The starting design is an antibody Fv modelled against a DUF4263 domain-containing protein from Gammaproteobacteria, where it sits across a patch of helices and neighbouring loops.

Target: MAIDDFKHILMFQSHETENVFHELIEKHPILLDVYGHCESKPKLRYPQGELSPIGKSYLEPDFIVSYSDQSYKLVELERASKNVVTRQGQPRAEVGQAIFQTAEWVHYIREHYGLIRSRYPGIHTKYKTSVIMSRSTQASFRGVTDMNRYKELVIQQFSIDEILTYDDLFDRACTAYTILTGLSPHRI

Starting design: VH: QVQLQESGPGLVKPSETLSLTCTVSGYSISDGGDWGWIRQPPGKGLEWIGSIDGSGNTNYNPSLKTRVTISVDTSKNQFSLKLSSVTAADTAVYYCARIVTFKEPFSPPTLILVDIWGQGTMVTVSS VL: QSALTQPPSASGSPGQSVTISCTGTSSLVEYMGLVSWYQQHPGKAPKLMIYEASFRFSGVPDRFSGSKSGNTASLTVSGLQAEDEADYYCSSATDDNELVFGGGTKLTVL

A model of the two together, with the target as the first chain:
Amino acid sequence: MAIDDFKHILMFQSHETENVFHELIEKHPILLDVYGHCESKPKLRYPQGELSPIGKSYLEPDFIVSYSDQSYKLVELERASKNVVTRQGQPRAEVGQAIFQTAEWVHYIREHYGLIRSRYPGIHTKYKTSVIMSRSTQASFRGVTDMNRYKELVIQQFSIDEILTYDDLFDRACTAYTILTGLSPHRI
Amino acid sequence: QVQLQESGPGLVKPSETLSLTCTVSGYSISDGGDWGWIRQPPGKGLEWIGSIDGSGNTNYNPSLKTRVTISVDTSKNQFSLKLSSVTAADTAVYYCARIVTFKEPFSPPTLILVDIWGQGTMVTVSS
Amino acid sequence: QSALTQPPSASGSPGQSVTISCTGTSSLVEYMGLVSWYQQHPGKAPKLMIYEASFRFSGVPDRFSGSKSGNTASLTVSGLQAEDEADYYCSSATDDNELVFGGGTKLTVL
Repeated sequence: MAIDDFKHILMFQSHETENVFHELIEKHPILLDVYGHCESKPKLRYPQGELSPIGKSYLEPDFIVSYSDQSYKLVELERASKNVVTRQGQPRAEVGQAIFQTAEWVHYIREHYGLIRSRYPGIHTKYKTSVIMSRSTQASFRGVTDMNRYKELVIQQFSIDEILTYDDLFDRACTAYTILTGLSPHRI
Repeated sequence: QVQLQESGPGLVKPSETLSLTCTVSGYSISDGGDWGWIRQPPGKGLEWIGSIDGSGNTNYNPSLKTRVTISVDTSKNQFSLKLSSVTAADTAVYYCARIVTFKEPFSPPTLILVDIWGQGTMVTVSS
Repeated sequence: QSALTQPPSASGSPGQSVTISCTGTSSLVEYMGLVSWYQQHPGKAPKLMIYEASFRFSGVPDRFSGSKSGNTASLTVSGLQAEDEADYYCSSATDDNELVFGGGTKLTVL
């Protein structure tokens, strides 16, 4: 059902914009997170007369996931077709651009928590940032021998809590399904 | 929305190199994907020739690999086939194709299929 | 490659069901759940009908169905119609990441 729709998009529509994944997650929020409440495209507005450091009047994470303990996950989706690694082994610019957007959200929260405290109580101290982009393929991770360790280097080098491919998210969804149905999953 | 169109000479002399180009519209080859060539001799079945991904990694049919070169030109959003030392046995309709490759994480075999085909172009090898 | 074997022909009358088999060599047993089926009308490019043995591709009528058992995948065309007269090819990957096709089956609608 939802997992089959996800696989179909991965197989046939990965060259589309990230909207195909965004719409899928709006229809089936459990694909993004089993436990939290997913809010799609919330706006974090700057006060009148103020712009972000790069001139934006508001920020718009793809999702904010809210949990019952007043913790949060802020999520950015990027295209599945974007490669992650340059020929020289460094993250491509698009990775840095996506992470920079999450850093803008963190900066906003630090400066303007008072504007959003009624919507997101506690977000200034209990949040994680997540980027979902690319595929787990040799083309996306050219020359990398261990994709998971490479993603750990990216997390360590940048102020980001999580970087996933859409294949990583798909695996999480399959794992959650197996646990809920009582099937015995193969785990990493 | 993704469309593939073959172009190239319809007649090639024996021992020469068959050269075809596929123009991709609707998507950028530089953003990934697998792109391939399949041929069909008149009245015969389909034969996979090979493929190339967005990073330039190639995968060739072992029976043809000594004669096959597949390449990309990202500036023109094209990929190409060169087949050297042709004979009459290489007379066929040549299709360019979008190849879908999918491997579930931590799972066994990789799925490979063709979801988009070009129109095909007839190439005749004749003296 | 003859790693996938199809009958060269099949036939049926309008409204009947016809099944086309695709049998892999022993090395392909694990791949028979990943078989795809293509339909090709004369003078036209093939088009994808079924993938992963049993899933219909977008826009394919419900009367086309696929299944697999052991090292054999099957395409069934029910409620046979004149436009179903075409060549049908199965395909799969190998463990060397090669794409292989069956020899094709000419389906005739009587």

The structures here are computed, and every effect on binding is a prediction drawn from them, not a measurement. Binder residues carry H: for heavy or L: for light and are numbered sequentially along each chain; unprefixed residues belong to the target.

The target's Met11 and Phe12 lie among H:Val100, H:Leu111 and H:Leu113 of CDR-H3 and the light chain's L:Leu48, L:Tyr51 and L:Phe57. Nearby, H:Phe102 and H:Pro105 meet Phe170, while H:Glu104 and L:Glu52 form salt bridges with Lys7. CDR-H1 reaches Ser81 and Lys82, and CDR-H2 reaches Ala139 and Arg142. Each trial alters the best design so far, called the parent, and only improvements are carried forward.

Problem 1. If you tried H:L111F with L:Y51G, what outcome for binding would you anticipate?

Solution. A large predicted decline. In the parent, H:Leu111 rests against Met11, and the framework residue L:Tyr51 covers Met11 and Phe12. The variant cannot be placed reliably, so its contacts are unknown. Glycine may uncover this hydrophobic patch and phenylalanine may crowd it, but their effects cannot be separated.

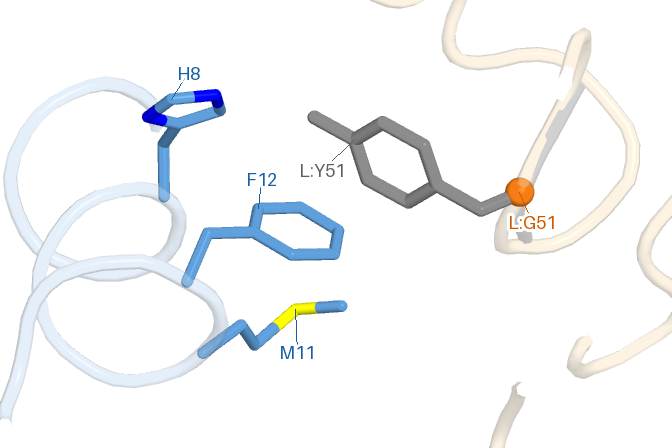
L:Y51G laid onto the parent's pose near His8, Met11 and Phe12, with the old side chain gray, the new residue orange and target residues blue. In every panel, a dashed line is a polar contact in that particular model; only those that persist from model to model count as bonds in the text.

Problem 2. Is H:G32F with H:L113Y harmful or helpful?

Solution. Neither, the prediction suggests. The binder adopts a different pose, with H:Phe32 of CDR-H1 against Ser71, Thr125, Lys126 and Tyr127, whereas the glycine only grazes Ser81. H:Tyr113 gives up leucine's contact with Phe12 and just brushes Lys126. The new contacts seem to offer an alternative fit with no advantage.

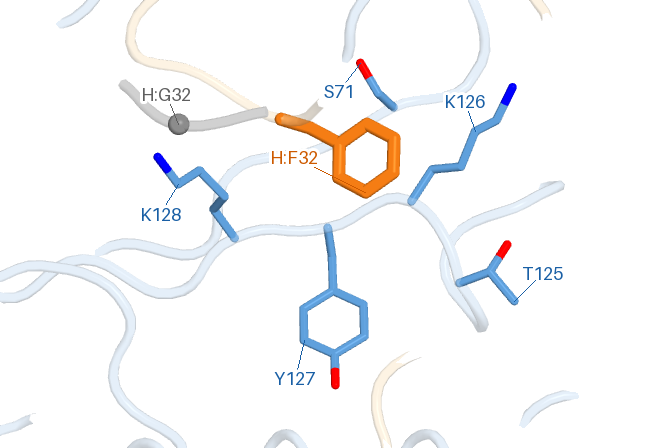
H:G32F near Ser71, Thr125, Lys126 and Tyr127, with the parent laid onto the new pose.

Problem 3. Does H:D31T with H:D53W leave binding unchanged?

Solution. No, predicted binding goes down. H:Asp31 lies against Ser81 and pairs with the charge of Lys82; neutral threonine loses that salt bridge and only skims Ser81 and Asn83. In CDR-H2, H:Trp53 finds no stable partner where aspartate lightly meets Ala139, and the pose shifts. The lost charge pair is a plausible cause, though tryptophan's bulk may contribute.

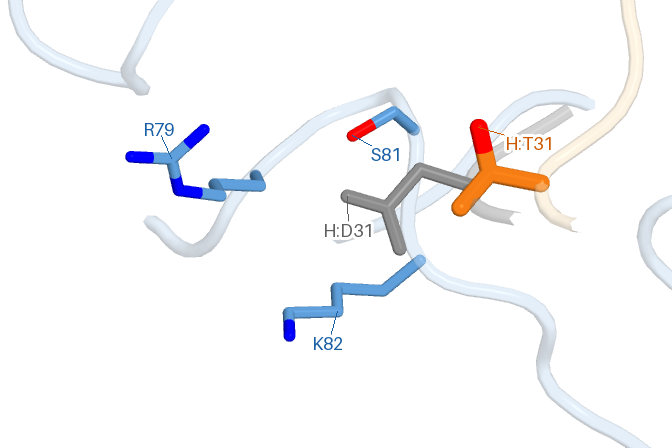
H:D31T beside Arg79, Ser81 and Lys82.

Problem 4. What would you expect from L:F55Y?

Solution. Essentially no change in predicted binding. This CDR-L2 phenylalanine hardly reaches Asp4, while tyrosine contacts and hydrogen-bonds to both Asp4 and Arg187. H:Glu104 also settles against Lys7. The new hydrogen bonds may do little more than replace bonds to water.

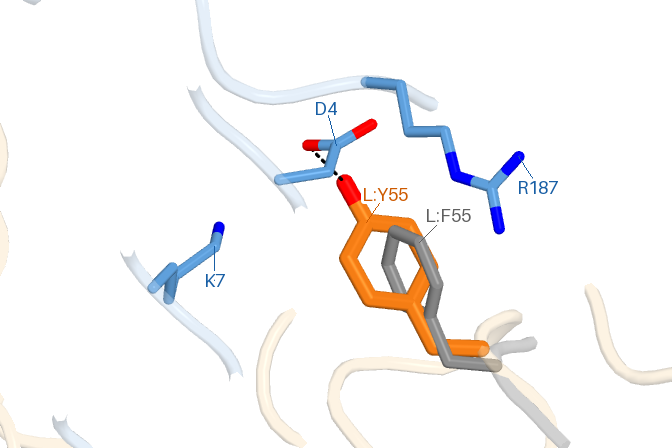
L:F55Y beside Asp4, Lys7 and Arg187.

Problem 5. Is H:V100W harmful or helpful?

Solution. Very harmful, according to the prediction. H:Val100 fits against Met11 and Phe12, and with tryptophan there, no dependable pose emerges. A space suited to a small branched side chain probably cannot accept a double ring.

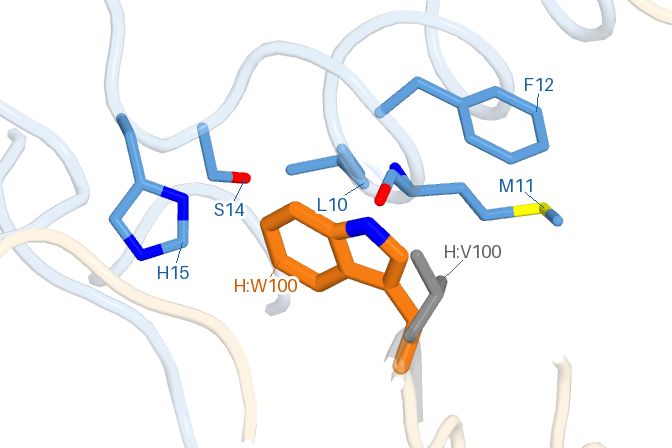
H:V100W laid onto the parent's pose near Met11, Phe12 and His15.

Problem 6. Does H:P109L leave binding unchanged?

Solution. No, predicted binding goes up, and this variant becomes the parent. H:Pro109 in CDR-H3 has no lasting target contact, and leucine only brushes Ile188. Elsewhere, H:Glu104 gains a hydrogen bond to His186, and L:Leu34 meets Ile188. Proline restricts the backbone, so replacing it may let the loop settle better beside the target's C-terminal tail.

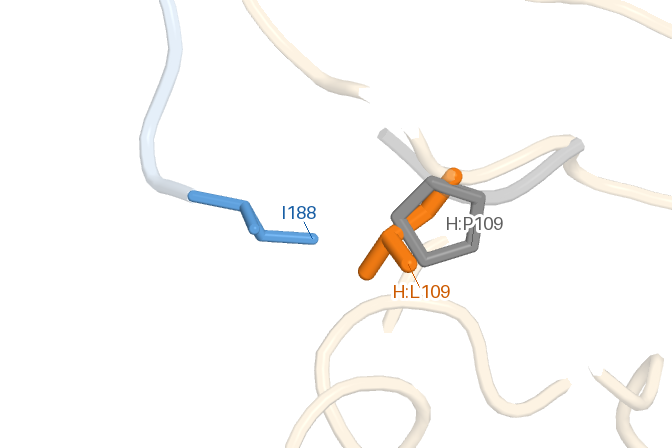
H:P109L beside Ile188.

Problem 7. If you tried L:S54E, what would you anticipate?

Solution. About the same predicted binding. L:Ser54 in CDR-L2 hydrogen-bonds to Arg187, whereas glutamate scarcely reaches it. Placing opposite charges near each other does not guarantee a salt bridge, and the serine's bond appears dispensable.

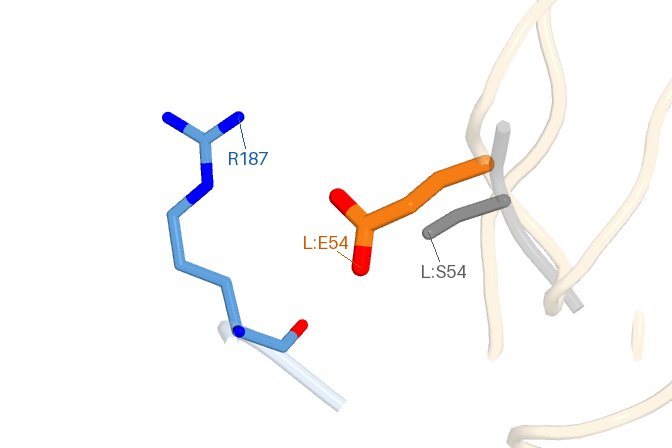
L:S54E beside Arg187.

Problem 8. Does H:F102L with H:P105R harm or help?

Solution. It is predicted to harm greatly. In the parent's CDR-H3, H:Phe102 nestles among Lys7, Leu10, Met11 and Phe170, and H:Pro105 lies against Phe170, Asp171 and Cys174. The variant has no trustworthy pose. Leucine may underfill the ring's space, and a long, charged arginine may suit proline's largely nonpolar seat poorly; either or both could be responsible.

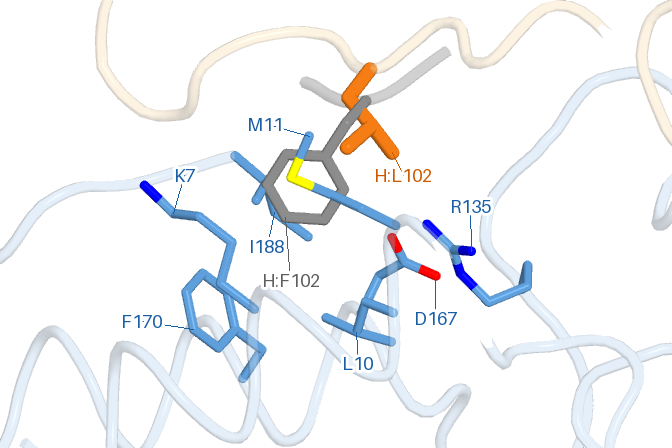
H:F102L with Lys7, Leu10, Met11 and Phe170.

Problem 9. Does binding stay the same with H:S55Y and L:E52W?

Solution. No, predicted binding falls sharply. H:Tyr55 trades serine's hydrogen bond to the Ala139 backbone for one to the Gly143 backbone, and leans on Gln138, Ala139 and Arg142. L:Trp52 contacts Lys7 and Met11 but cannot reproduce glutamate's salt bridge to Lys7. H:Val2 also loses His15. The missing charge may outweigh the added packing, though this pair alone cannot establish that.

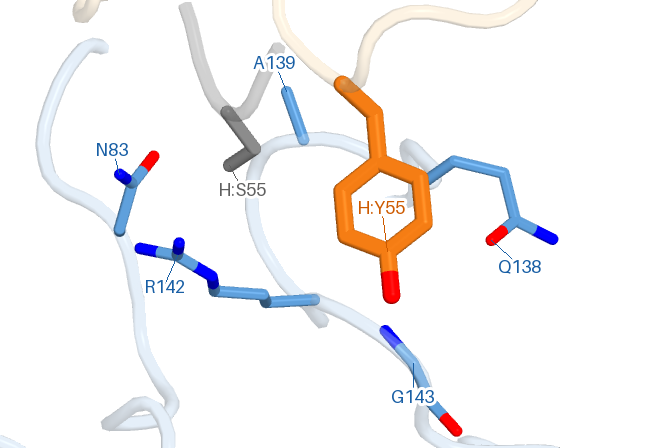
H:S55Y beside Gln138, Ala139, Arg142 and Gly143.

Problem 10. What outcome would you expect for L:G33V?

Solution. Essentially no predicted change. The CDR-L1 glycine grazes Ile188, valine makes no consistent contact, and L:Leu34 loses its hold on Ile188. That edge contact seems to matter little by itself.

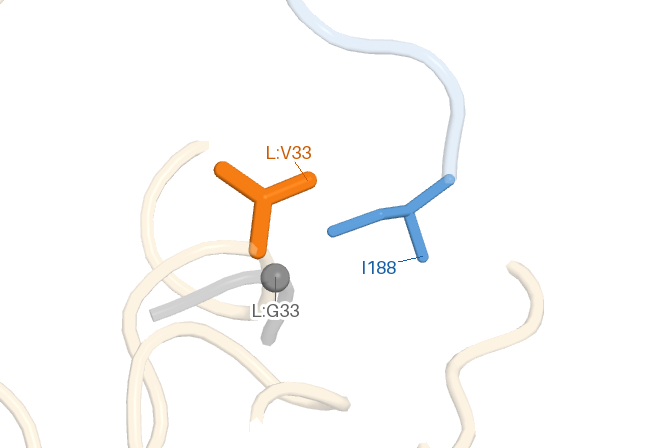
L:G33V with Ile188.

Problem 11. Is L:F57L harmful or helpful?

Solution. Neither, as modelled. L:Phe57 in CDR-L2 presses against Phe12, which leucine only just reaches, and L:Leu34 again parts from Ile188. The other side chains around Phe12 presumably cover it well enough.

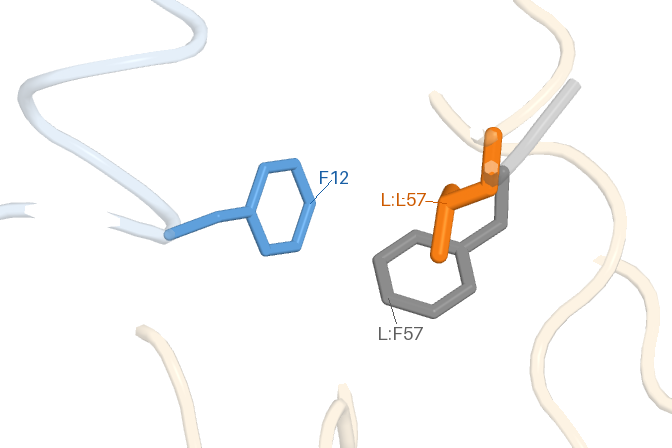
L:F57L beside Phe12.

Problem 12. Does H:S55Y alone leave binding unchanged?

Solution. Yes, predicted binding is about the same. Tyrosine loses the bond to the Ala139 backbone but hydrogen-bonds to Asn83 and lies against Asn83, Ala139 and Arg142, apparently an even exchange. This points to L:E52W as the likelier source of the decline in trial 9, although that substitution is not tested alone.

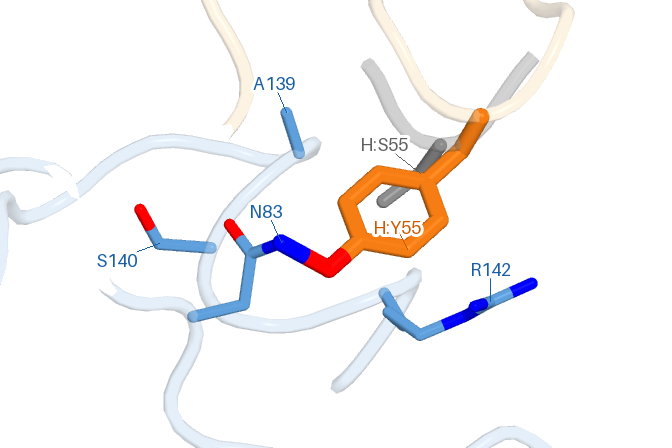
H:S55Y beside Asn83, Ala139, Ser140 and Arg142.

Problem 13. If you tried H:S30H, how would you expect binding to respond?

Solution. With little predicted change. H:Ser30 in CDR-H1 skims Asn83; histidine hydrogen-bonds to it through the backbone and also bonds to Arg92. Meanwhile, the H:Glu104 bond to His186 and the L:Leu34 contact with Ile188 disappear. Gains and losses may cancel, or all may be minor.

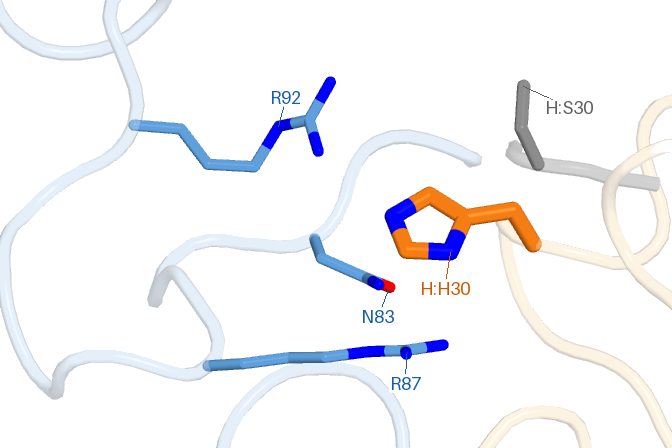
H:S30H beside Asn83, Arg87 and Arg92.

Problem 14. Is H:V100L harmful or helpful?

Solution. Harmful, by prediction. Leucine still meets Met11 and Phe12, but H:Arg98 loses its hydrogen bond to the Phe12 backbone, H:Val2 leaves His15, and L:Leu34 leaves Ile188. Together with the tryptophan result, this suggests a tight space where even one extra carbon displaces neighbours.

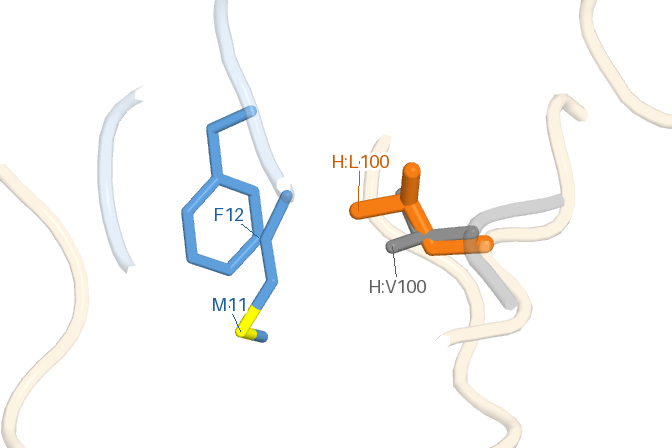
H:V100L beside Met11 and Phe12.

Problem 15. Does H:G32L with H:G54S leave binding unchanged?

Solution. No, predicted binding rises greatly, and both substitutions are kept. Where glycine has no stable contact, H:Leu32 fits against Ser81, Lys82, Asn83, Arg135, Ala139 and Ser140, and its backbone hydrogen-bonds to that of Ser81. H:Ser54 in CDR-H2 stays peripheral, brushing Arg142 as well as Ala139. H:Asp31 gains packing against Lys82 and H:Ser55 bonds to Arg142, while L:Phe55 loses Arg187. Leucine plausibly fills a hollow between two target segments, but neither substitution is isolated, so the gain belongs to the pair.

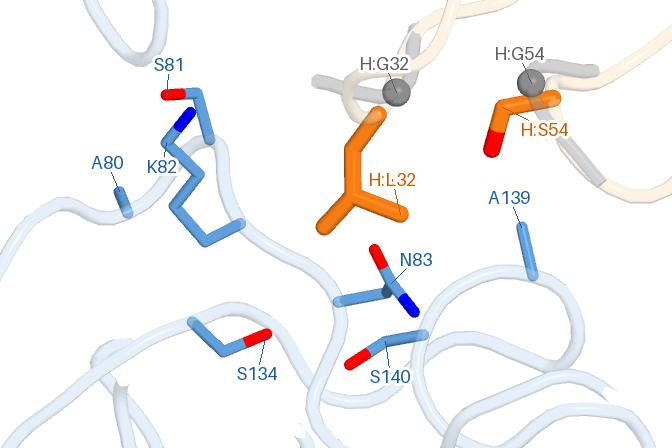
H:G32L and H:G54S beside Ser81, Lys82, Asn83, Ala139 and Ser140.

The best design overall carries H:G32L, H:G54S and H:P109L. Its interface is modelled with confidence, and its predicted binding is far better than that of the starting design.

Final design: VH: QVQLQESGPGLVKPSETLSLTCTVSGYSISDLGDWGWIRQPPGKGLEWIGSIDSSGNTNYNPSLKTRVTISVDTSKNQFSLKLSSVTAADTAVYYCARIVTFKEPFSPLTLILVDIWGQGTMVTVSS VL: QSALTQPPSASGSPGQSVTISCTGTSSLVEYMGLVSWYQQHPGKAPKLMIYEASFRFSGVPDRFSGSKSGNTASLTVSGLQAEDEADYYCSSATDDNELVFGGGTKLTVL

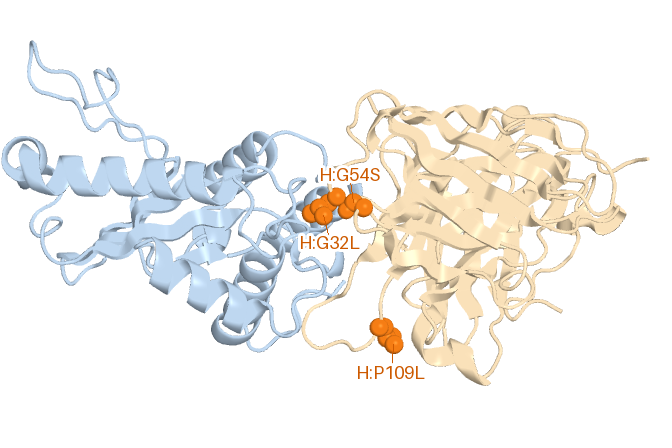
The final complex, with the target pale blue, the binder pale orange and the side chains that differ from the start as orange spheres.

Against this target, the predictions favor a close hydrophobic fit around Met11, Phe12 and Phe170. That means a small valine at H:100 and, on the weaker evidence of paired substitutions, keeping H:Phe102, H:Pro105, H:Leu111 and L:Tyr51. Around this core, they favor acidic side chains facing the lysines: L:Glu52 and H:Glu104 at Lys7, and H:Asp31 at Lys82.

The predicted gains come from positions that start with little or no contact: leucine at H:32 together with serine at H:54, and leucine in place of proline at H:109. Extra hydrogen bonds at the rim bring little. The predictions argue against enlarging H:100, and probably against stripping the rings from H:102 and L:51 or trading a salt bridge for bulk.